# Designing a nanobody against a bacterial pterin dehydratase

The target is a 4a-hydroxytetrahydrobiopterin dehydratase from Pseudomonadota, and the binder is a 116-residue nanobody.

Target sequence: MSFDMSDELQGWERRDKPPTLYRRFSFERYAQTRAFLDALSVLCDEFKRHPQNISFGTTYVNVTLEPADDKVFASQDETFAARISALAEQGK

Starting nanobody: EVQLVESGGGQVETGGSLRLSCQASGSISVLSALAWFRQRPGKEREFVATIFNRFGLITYGSSVKGRFTISRDNAKSTVYLQMNSLKPEDTAVYYCYAGIGLRESWGQGTQVTVSS

Backbone model:
């Protein structure tokens, strides 16, 4: 039973010029936003990869990803995006 | 448990500058975040600026962006807020904030008053 790539990207906005994935994560309090960012930094160390952009306020984090190989998204990119999404779910 | 003490508040004319300081009781390099919040008269406490340590990210509230600068000196365990181009609406009690894990620590606040 193979995994459907669109399910891993649920909640992510895809654009093609240039290829990017974007998602805004929302939180109730700054402590939760900080916990997500702390966990994201650990995930970045694990993957040896940093999102192309991270912006945030006290109740949100915006994350932008570009493909690791410059041109097209592949399974490694979708895995990274899915792992980021899972971090936001852990804060509930 | 981090204790935070603000200083540098006072009165200043519109267009003036002030620098707030926040002395922490321990190392600030191990904290998750350092921030400034403020409470304007009759308003709820609102976000001003933060440093998120692990990514080195800085963000500002929209009303102060371009005018205020947050910074830190790890050797002195001190966080700063440089406030330029001050306006009467910047009049508030300014609070230092530190986050570690899910815990939050607040200073007692320092008053900033900007006169016309």
């Amino acid at each position: 039973m193979s995994f459907d790539m669109s399910d891993e990207l649920q909640g992510w906005e895809r654009r093609d010029k240039p290829p990017t994935l974007y998602r805004r994560f929302s939180f109730e309090r700054y402590a939760q936003t900080r916990a997500f960012l702390d966990a994201l930094s650990v995930l970045c160390d694990e993957f040896k990869r940093h999102p192309q952009n991270i912006s945030f306020g006290t109740t949100y984090v915006n994350v932008t990803l570009e493909p690791a190989d410059d041109k097209v998204f592949a399974s490694q990119d979708e895995t990274f995006a899915a792992r980021i999404s899972a971090l936001a779910e852990q804060g509930k | 448990e981090v204790q935070l003490v603000e200083s540098g508040g006072g009165q200043v004319e519109t267009g003036g500058s002030l620098r707030l300081s926040c002395q922490a009781s321990g190392s600030i390099s191990v904290l998750s975040a350092l921030a400034w919040f403020r409470q304007r008269p009759g308003k709820e406490r609102e976000f001003v600026a933060t440093i998120f340590n692990r990514f080195g990210l800085i963000t500002y509230g929209s009303s102060v962006k371009g005018r205020f600068t947050i910074s830190r000196d790890n050797a002195k365990s001190t966080v700063y807020l440089q406030m330029n181009s001050l306006k009467p609406e910047d009049t508030a009690v300014y609070y230092c904030y530190a986050g570690i894990g899910l815990r939050e620590s607040w200073g007692q606040g320092t008053q900033v008053t900007v006169s016309s």

The site on the target takes in a helix running from Y30 to C44, strand residues I54, F56 and G57, and loop residues H50 and T58. Numbering runs sequentially along each chain, with no antibody scheme applied. Every structure and outcome here comes from a prediction model, and none from the bench.

Each candidate carries substitutions in the nanobody and is compared with the running best, initially the starting sequence. A candidate that does not displace the running best is dropped.

## CDR2 and its neighbors along the helix and strand

There is reason to expect that S32T, R54S and F55L together make binding much weaker. In the starting design, S32 hydrogen-bonds to the target's D38, while R54 hydrogen-bonds to its S41 and forms a salt bridge with its D45. F55 lies against target residues L37, L40, S41, C44, H50 and I54. The candidate gives up a charge and an aromatic ring, but the model cannot place it reliably, so the cause stays open.

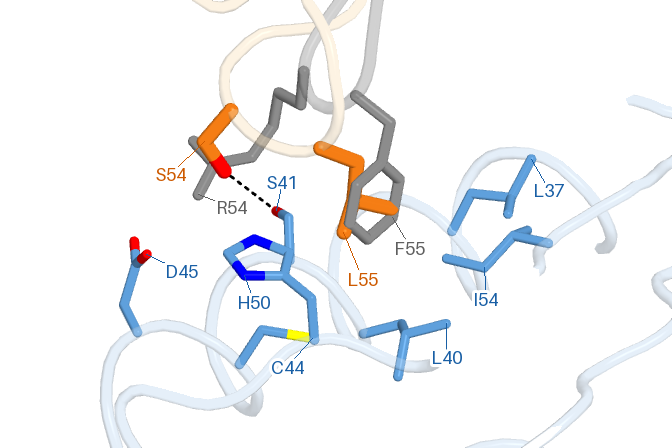
F55L and R54S near target L37, S41, C44 and D45, with old side chains in gray, new ones in orange and target residues in blue. The close-ups each come from a single predicted structure, whose polar contacts are dashed; a bond that most other predictions lack is treated as absent in the text.

With F55L alone, binding drops, per the model. No trustworthy pose emerges for the leucine. It is smaller than phenylalanine, so a fair inference is that it covers less of the patch between the target's L37 and H50, with nothing in this background to compensate.

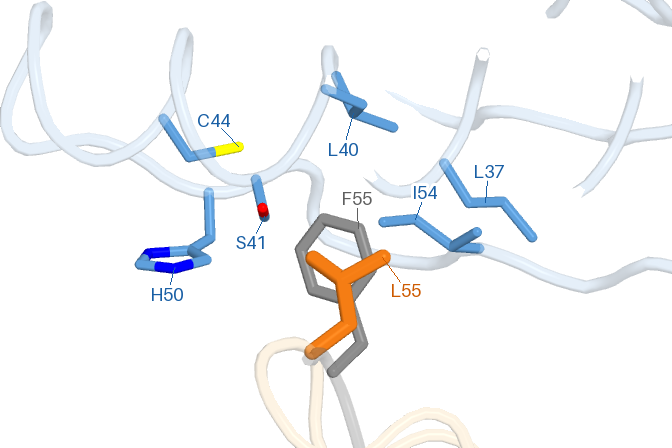
F55L beside target L37, L40, C44, H50 and I54.

Given F52M, L57F and T59V, the model would expect greatly diminished binding. F52 rests on the target's R34, L37, D38 and F56, L57 meets its I54 and F56, and T59 hydrogen-bonds to the backbone of that same F56. The new contacts are uncertain. Losing a flat ring, adding bulk and removing a hydroxyl could each disturb this cluster.

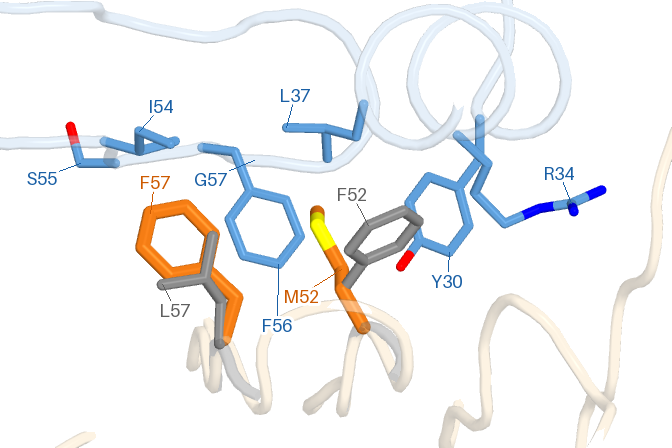
F52M and L57F overlaid on the earlier pose, near target R34, L37, I54 and F56.

S32Y, T50F and I58L can be expected to weaken binding sharply, and they leave no dependable pose. T50 nestles against the target's Y30 and F56 and hydrogen-bonds to Y30, whereas I58 only grazes F56. Phenylalanine cannot supply that hydrogen bond, and large rings may crowd both positions 32 and 50, though neither is tested alone here.

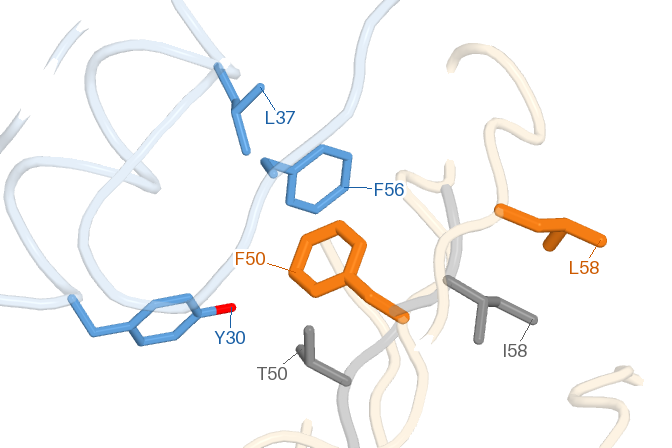
T50F and I58L with target Y30, L37 and F56.

Combine R54S, F55L and Y97Q, and binding rises, per the model. S54 keeps the hydrogen bond to the target's S41 without the salt bridge, and L55 contacts just L37 and S41. Q97 still touches the target's Y30 but loses the hydrogen bond Y97 made to R34.

The gains appear elsewhere. The binder's A35 and F37 now reach Y30, and its G99 backbone hydrogen-bonds to R34, while F52 lets go of D38. Perhaps the slimmer residue at 97 lets the nanobody settle closer around Y30, but no candidate isolates it. Since F55L is unfavorable alone, context clearly matters. All three substitutions enter the running best.

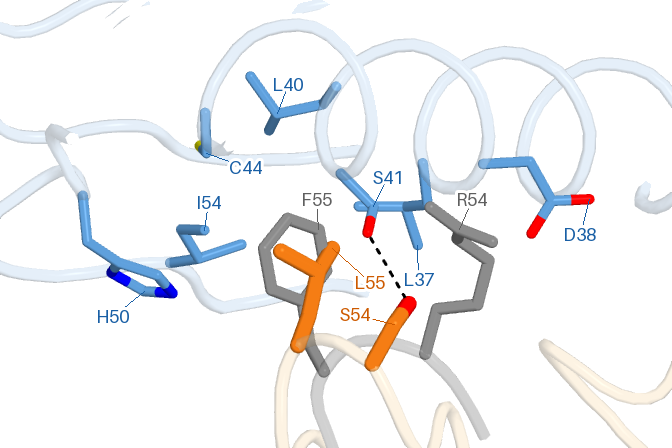
F55L and R54S near target L37, L40, S41 and I54.

## CDR2 and CDR3 around the target's Y30 and R34

Given F52Y, L55N and G99A, the model would expect far poorer binding, and it finds no convincing arrangement. F52 and L55 both lean on the target's L37, a greasy surface that may not welcome polar groups. Alanine could also restrict the backbone shape that lets G99 bond to the target's R34.

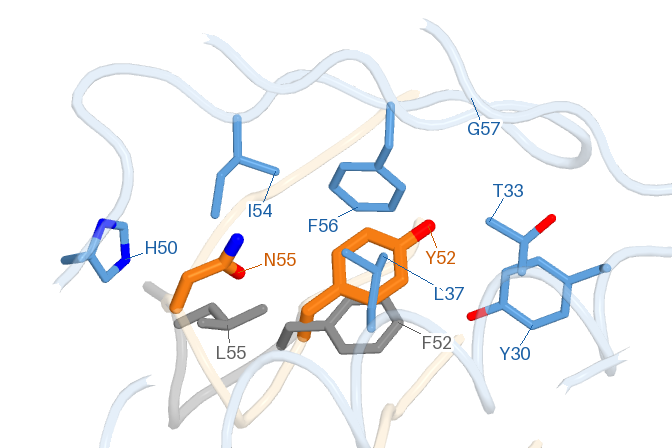
F52Y and L55N superimposed on the earlier pose, with target L37, H50, I54 and F56.

There is reason to expect that T50K makes binding much weaker. As a lone substitution, it takes the blame, although its own contacts cannot be read with confidence. Threonine fits against the target's Y30 and F56 while hydrogen-bonding to Y30. Lysine, like the phenylalanine tried earlier, is probably too large, and it also brings a charge between aromatic rings.

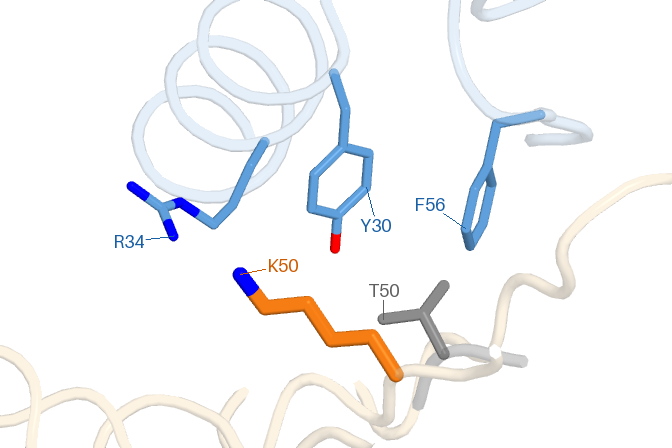
T50K among target Y30, R34 and F56.

Try S54Q, L55F and G99Y, and binding falls steeply, per the model. S54 and L55 sit by the target's S41, and G99 bonds to its R34. All three grow, and the pose becomes unreliable. Restoring phenylalanine at 55 does not rescue this combination, though a tyrosine in place of the CDR3 glycine could mask any benefit.

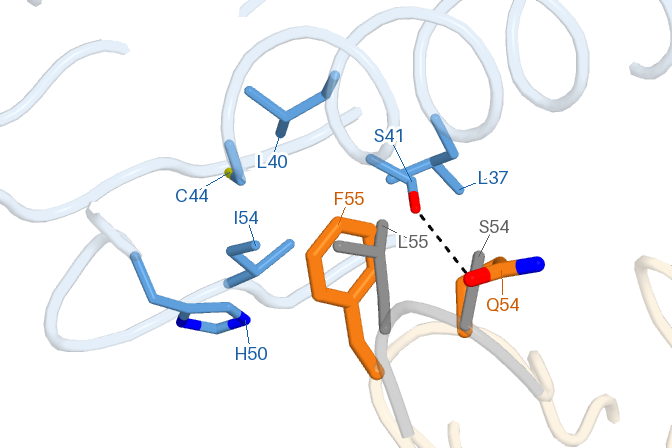
L55F and S54Q near target L37, S41, C44 and H50.

Given F52Y, S54Y and G101L, the model would expect severely reduced binding. The substitutions add a hydroxyl to the ring lying on the target's R34, L37 and F56, replace the small partner of its S41, and remove another glycine whose backbone bonds to R34. Crowding is plausible, but there is no firm pose to confirm it.

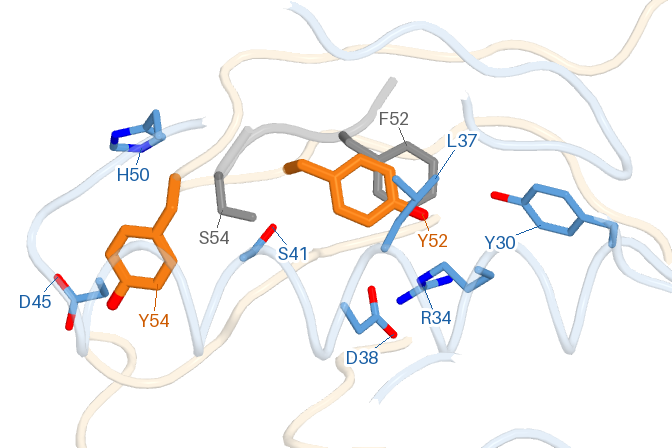
F52Y and S54Y with target R34, L37, D38 and S41.

Q97Y, I100R and L102Y should make predicted binding far weaker. Beforehand, Q97 touches the target's Y30, I100 brushes its R34, and L102 rests on its Q32. Afterward the placement is uncertain. Arginine might repel R34, and the returning tyrosine might undo the closer fit around Y30.

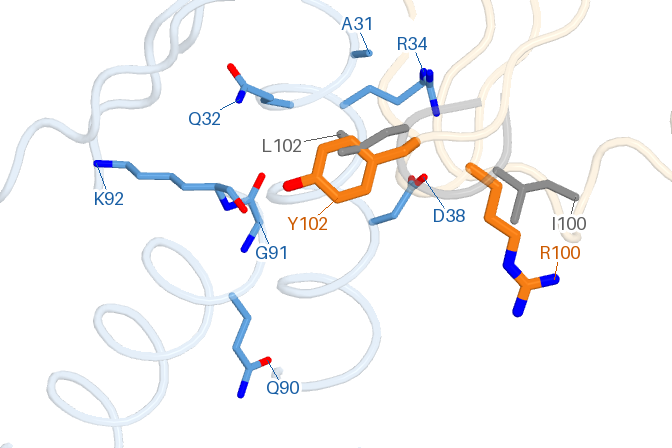
L102Y and I100R laid over the earlier pose, near target A31, Q32 and R34.

With S32L, L57M and G99D, binding drops heavily, per the model, and no clear pose remains. Leucine cannot reproduce the S32 hydrogen bond to the target's D38, and methionine is a floppier partner than L57 for its I54 and F56. Aspartate near the target's R34 looks attractive, but the existing bond uses the G99 backbone, which may need glycine's freedom.

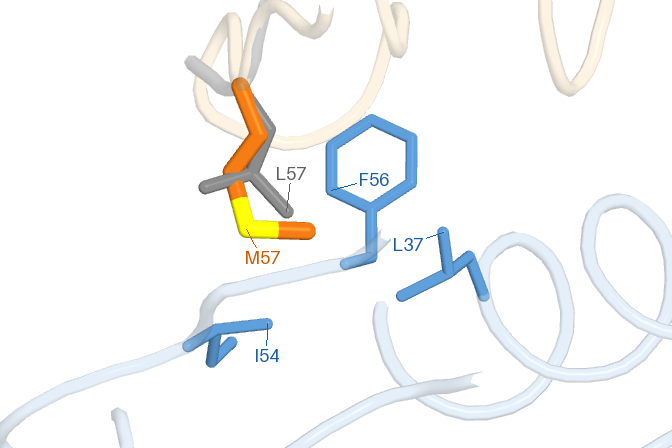
L57M overlaid on the earlier pose, beside target L37, I54 and F56.

## The strand edge and the surrounding loops

Given T59H, the model would expect improved binding. Like threonine, histidine contacts the target's F56 and hydrogen-bonds to its backbone, but it also extends to G57. The likely benefit is a flat, polar ring that covers more of the strand while preserving the bond. This lone substitution joins the running best.

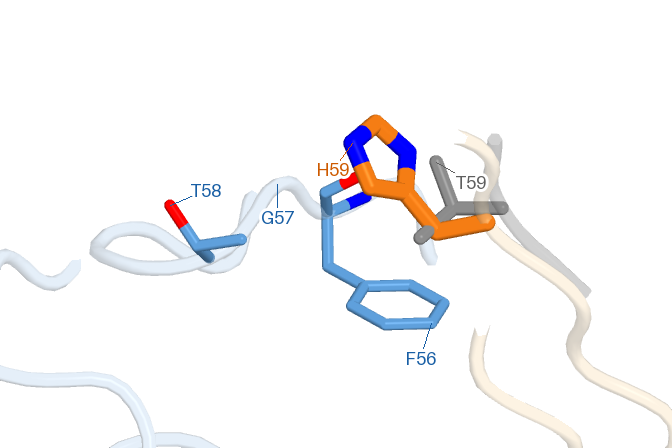
T59H alongside target F56, G57 and T58.

There is reason to expect that H59K, Q97Y and L102D make binding much weaker. Lysine removes the ring lying along the target's F56 and G57, and aspartate puts a charge where L102 meets its Q32. Tyrosine enlarges Q97, which by now only skims Y30 and R34. Without a credible pose, these effects cannot be separated.

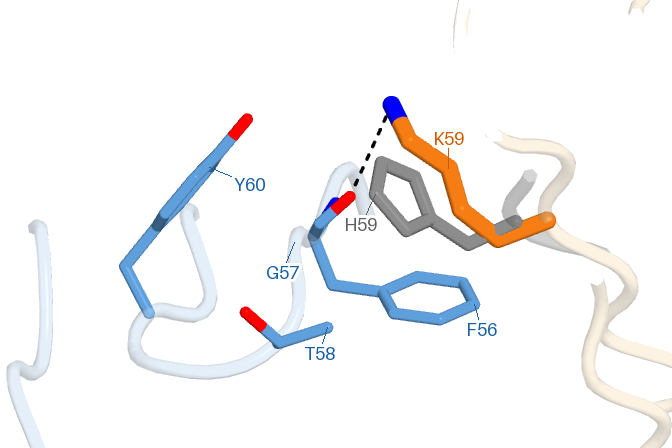
H59K near target F56, G57, T58 and Y60.

Introduce L31S, A35L and I58Y, and binding plunges, per the model. L31 and I58 make only glancing contact with the target's D38 and F56, respectively, so their contacts explain little. The binder's A35 sits against the target's Y30 and may have no room for leucine, though the candidate's placement is too doubtful to show that.

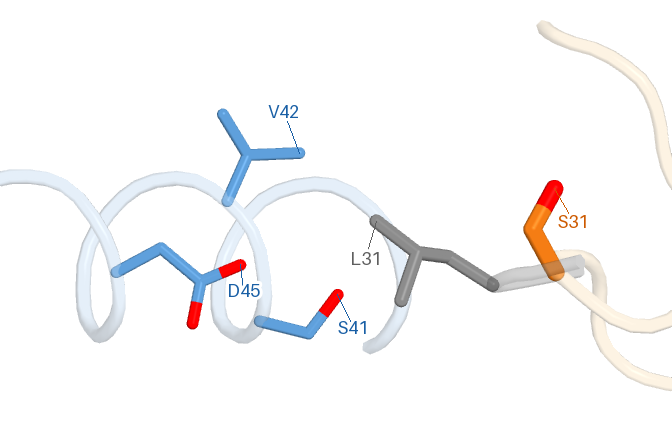
L31S superimposed on the earlier pose, with target S41, V42 and D45.

Given S54G, L57I and R103H, the model would expect stronger binding. S54 hardly reaches the target's S41 at this stage, and glycine is similar. I57 keeps the contacts of L57 with the target's I54 and F56 and adds L37, while the binder's L55 gains L40. H103 retains the backbone hydrogen bond that R103 made to the target's R34. Fuller hydrophobic packing is a reasonable explanation, but the credit belongs to the set, which carries forward into the running best.

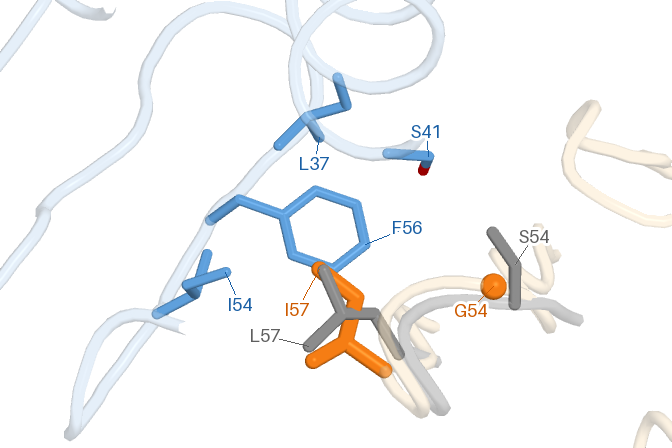
L57I and S54G near target L37, S41, I54 and F56.

G54N, Q97Y and G101E can be expected to weaken binding greatly. G54 and Q97 touch the target only lightly, at S41 and at Y30 and R34, while G101 bonds to R34 through its backbone. No reliable pose results. Every return to tyrosine at 97 has fared badly, but always alongside other substitutions, here including the loss of that glycine.

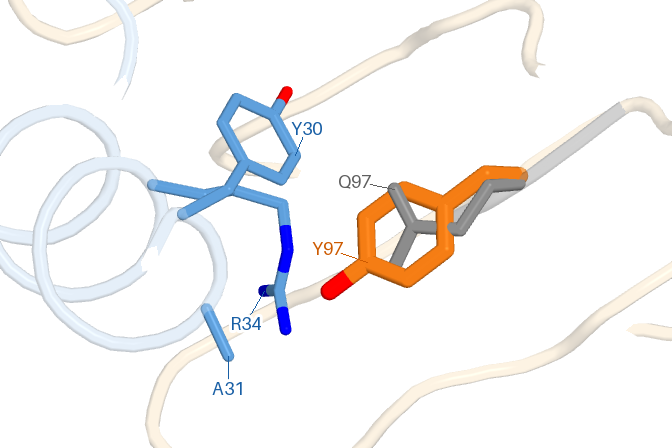
Q97Y laid over the earlier pose, near target Y30, A31 and R34.

With A35S, F52Y and H103F, binding falls a long way, per the model, and the complex is poorly defined. Hydroxyls are added where A35 meets the target's Y30 and where F52 meets its R34, L37 and F56. Burying them could be costly. H103 bonds to R34 through its backbone, so that contact says little about phenylalanine.

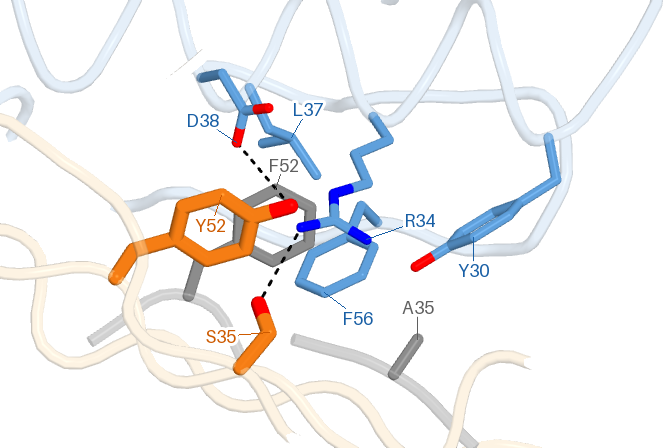
F52Y and A35S with target Y30, R34, L37 and F56.

## What the target wants from a binder

The best design overall carries R54G, F55L, L57I, T59H, Y97Q and R103H. It is predicted to bind far better than the starting nanobody, with moderate confidence in the modelled interface.

Final nanobody: EVQLVESGGGQVETGGSLRLSCQASGSISVLSALAWFRQRPGKEREFVATIFNGLGIIHYGSSVKGRFTISRDNAKSTVYLQMNSLKPEDTAVYYCQAGIGLHESWGQGTQVTVSS

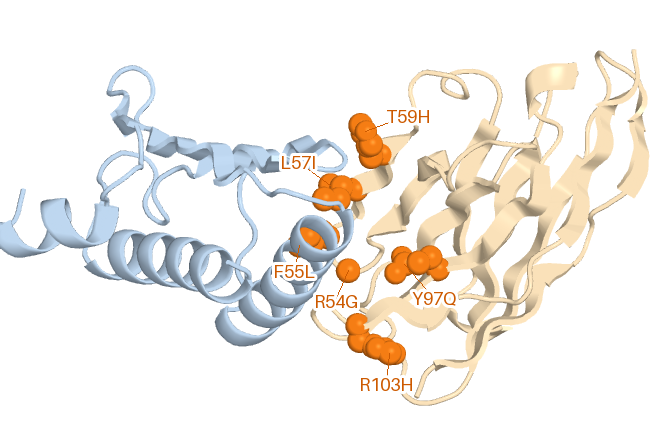
The whole final complex, with the target in pale blue, the binder in pale orange and side chains that differ from the start as orange spheres.

The predictions favor hydrophobic cover for the target's L37, L40, I54 and F56, supplied by the binder's F52, L55 and I57, although leucine at 55 succeeds only in combination. The target's Y30 is surrounded by the binder's A35, F37, F47 and T50, with a small hydrogen-bonding side chain preferred at 50. Along the target's strand, histidine at binder position 59 has the most direct support of any substitution.

The target's R34 is held by the CDR3 backbone at G99, G101 and H103, which argues for keeping those glycines. Position 54 can be tiny, and the salt bridge to the target's D45 appears dispensable.

The clearest thing to avoid is lysine at binder position 50. The predictions also lean against bulk at 35 or 50, replacing F52, restoring tyrosine at 97 and adding side chains at 99 or 101, but those warnings rest on candidates with several substitutions at once.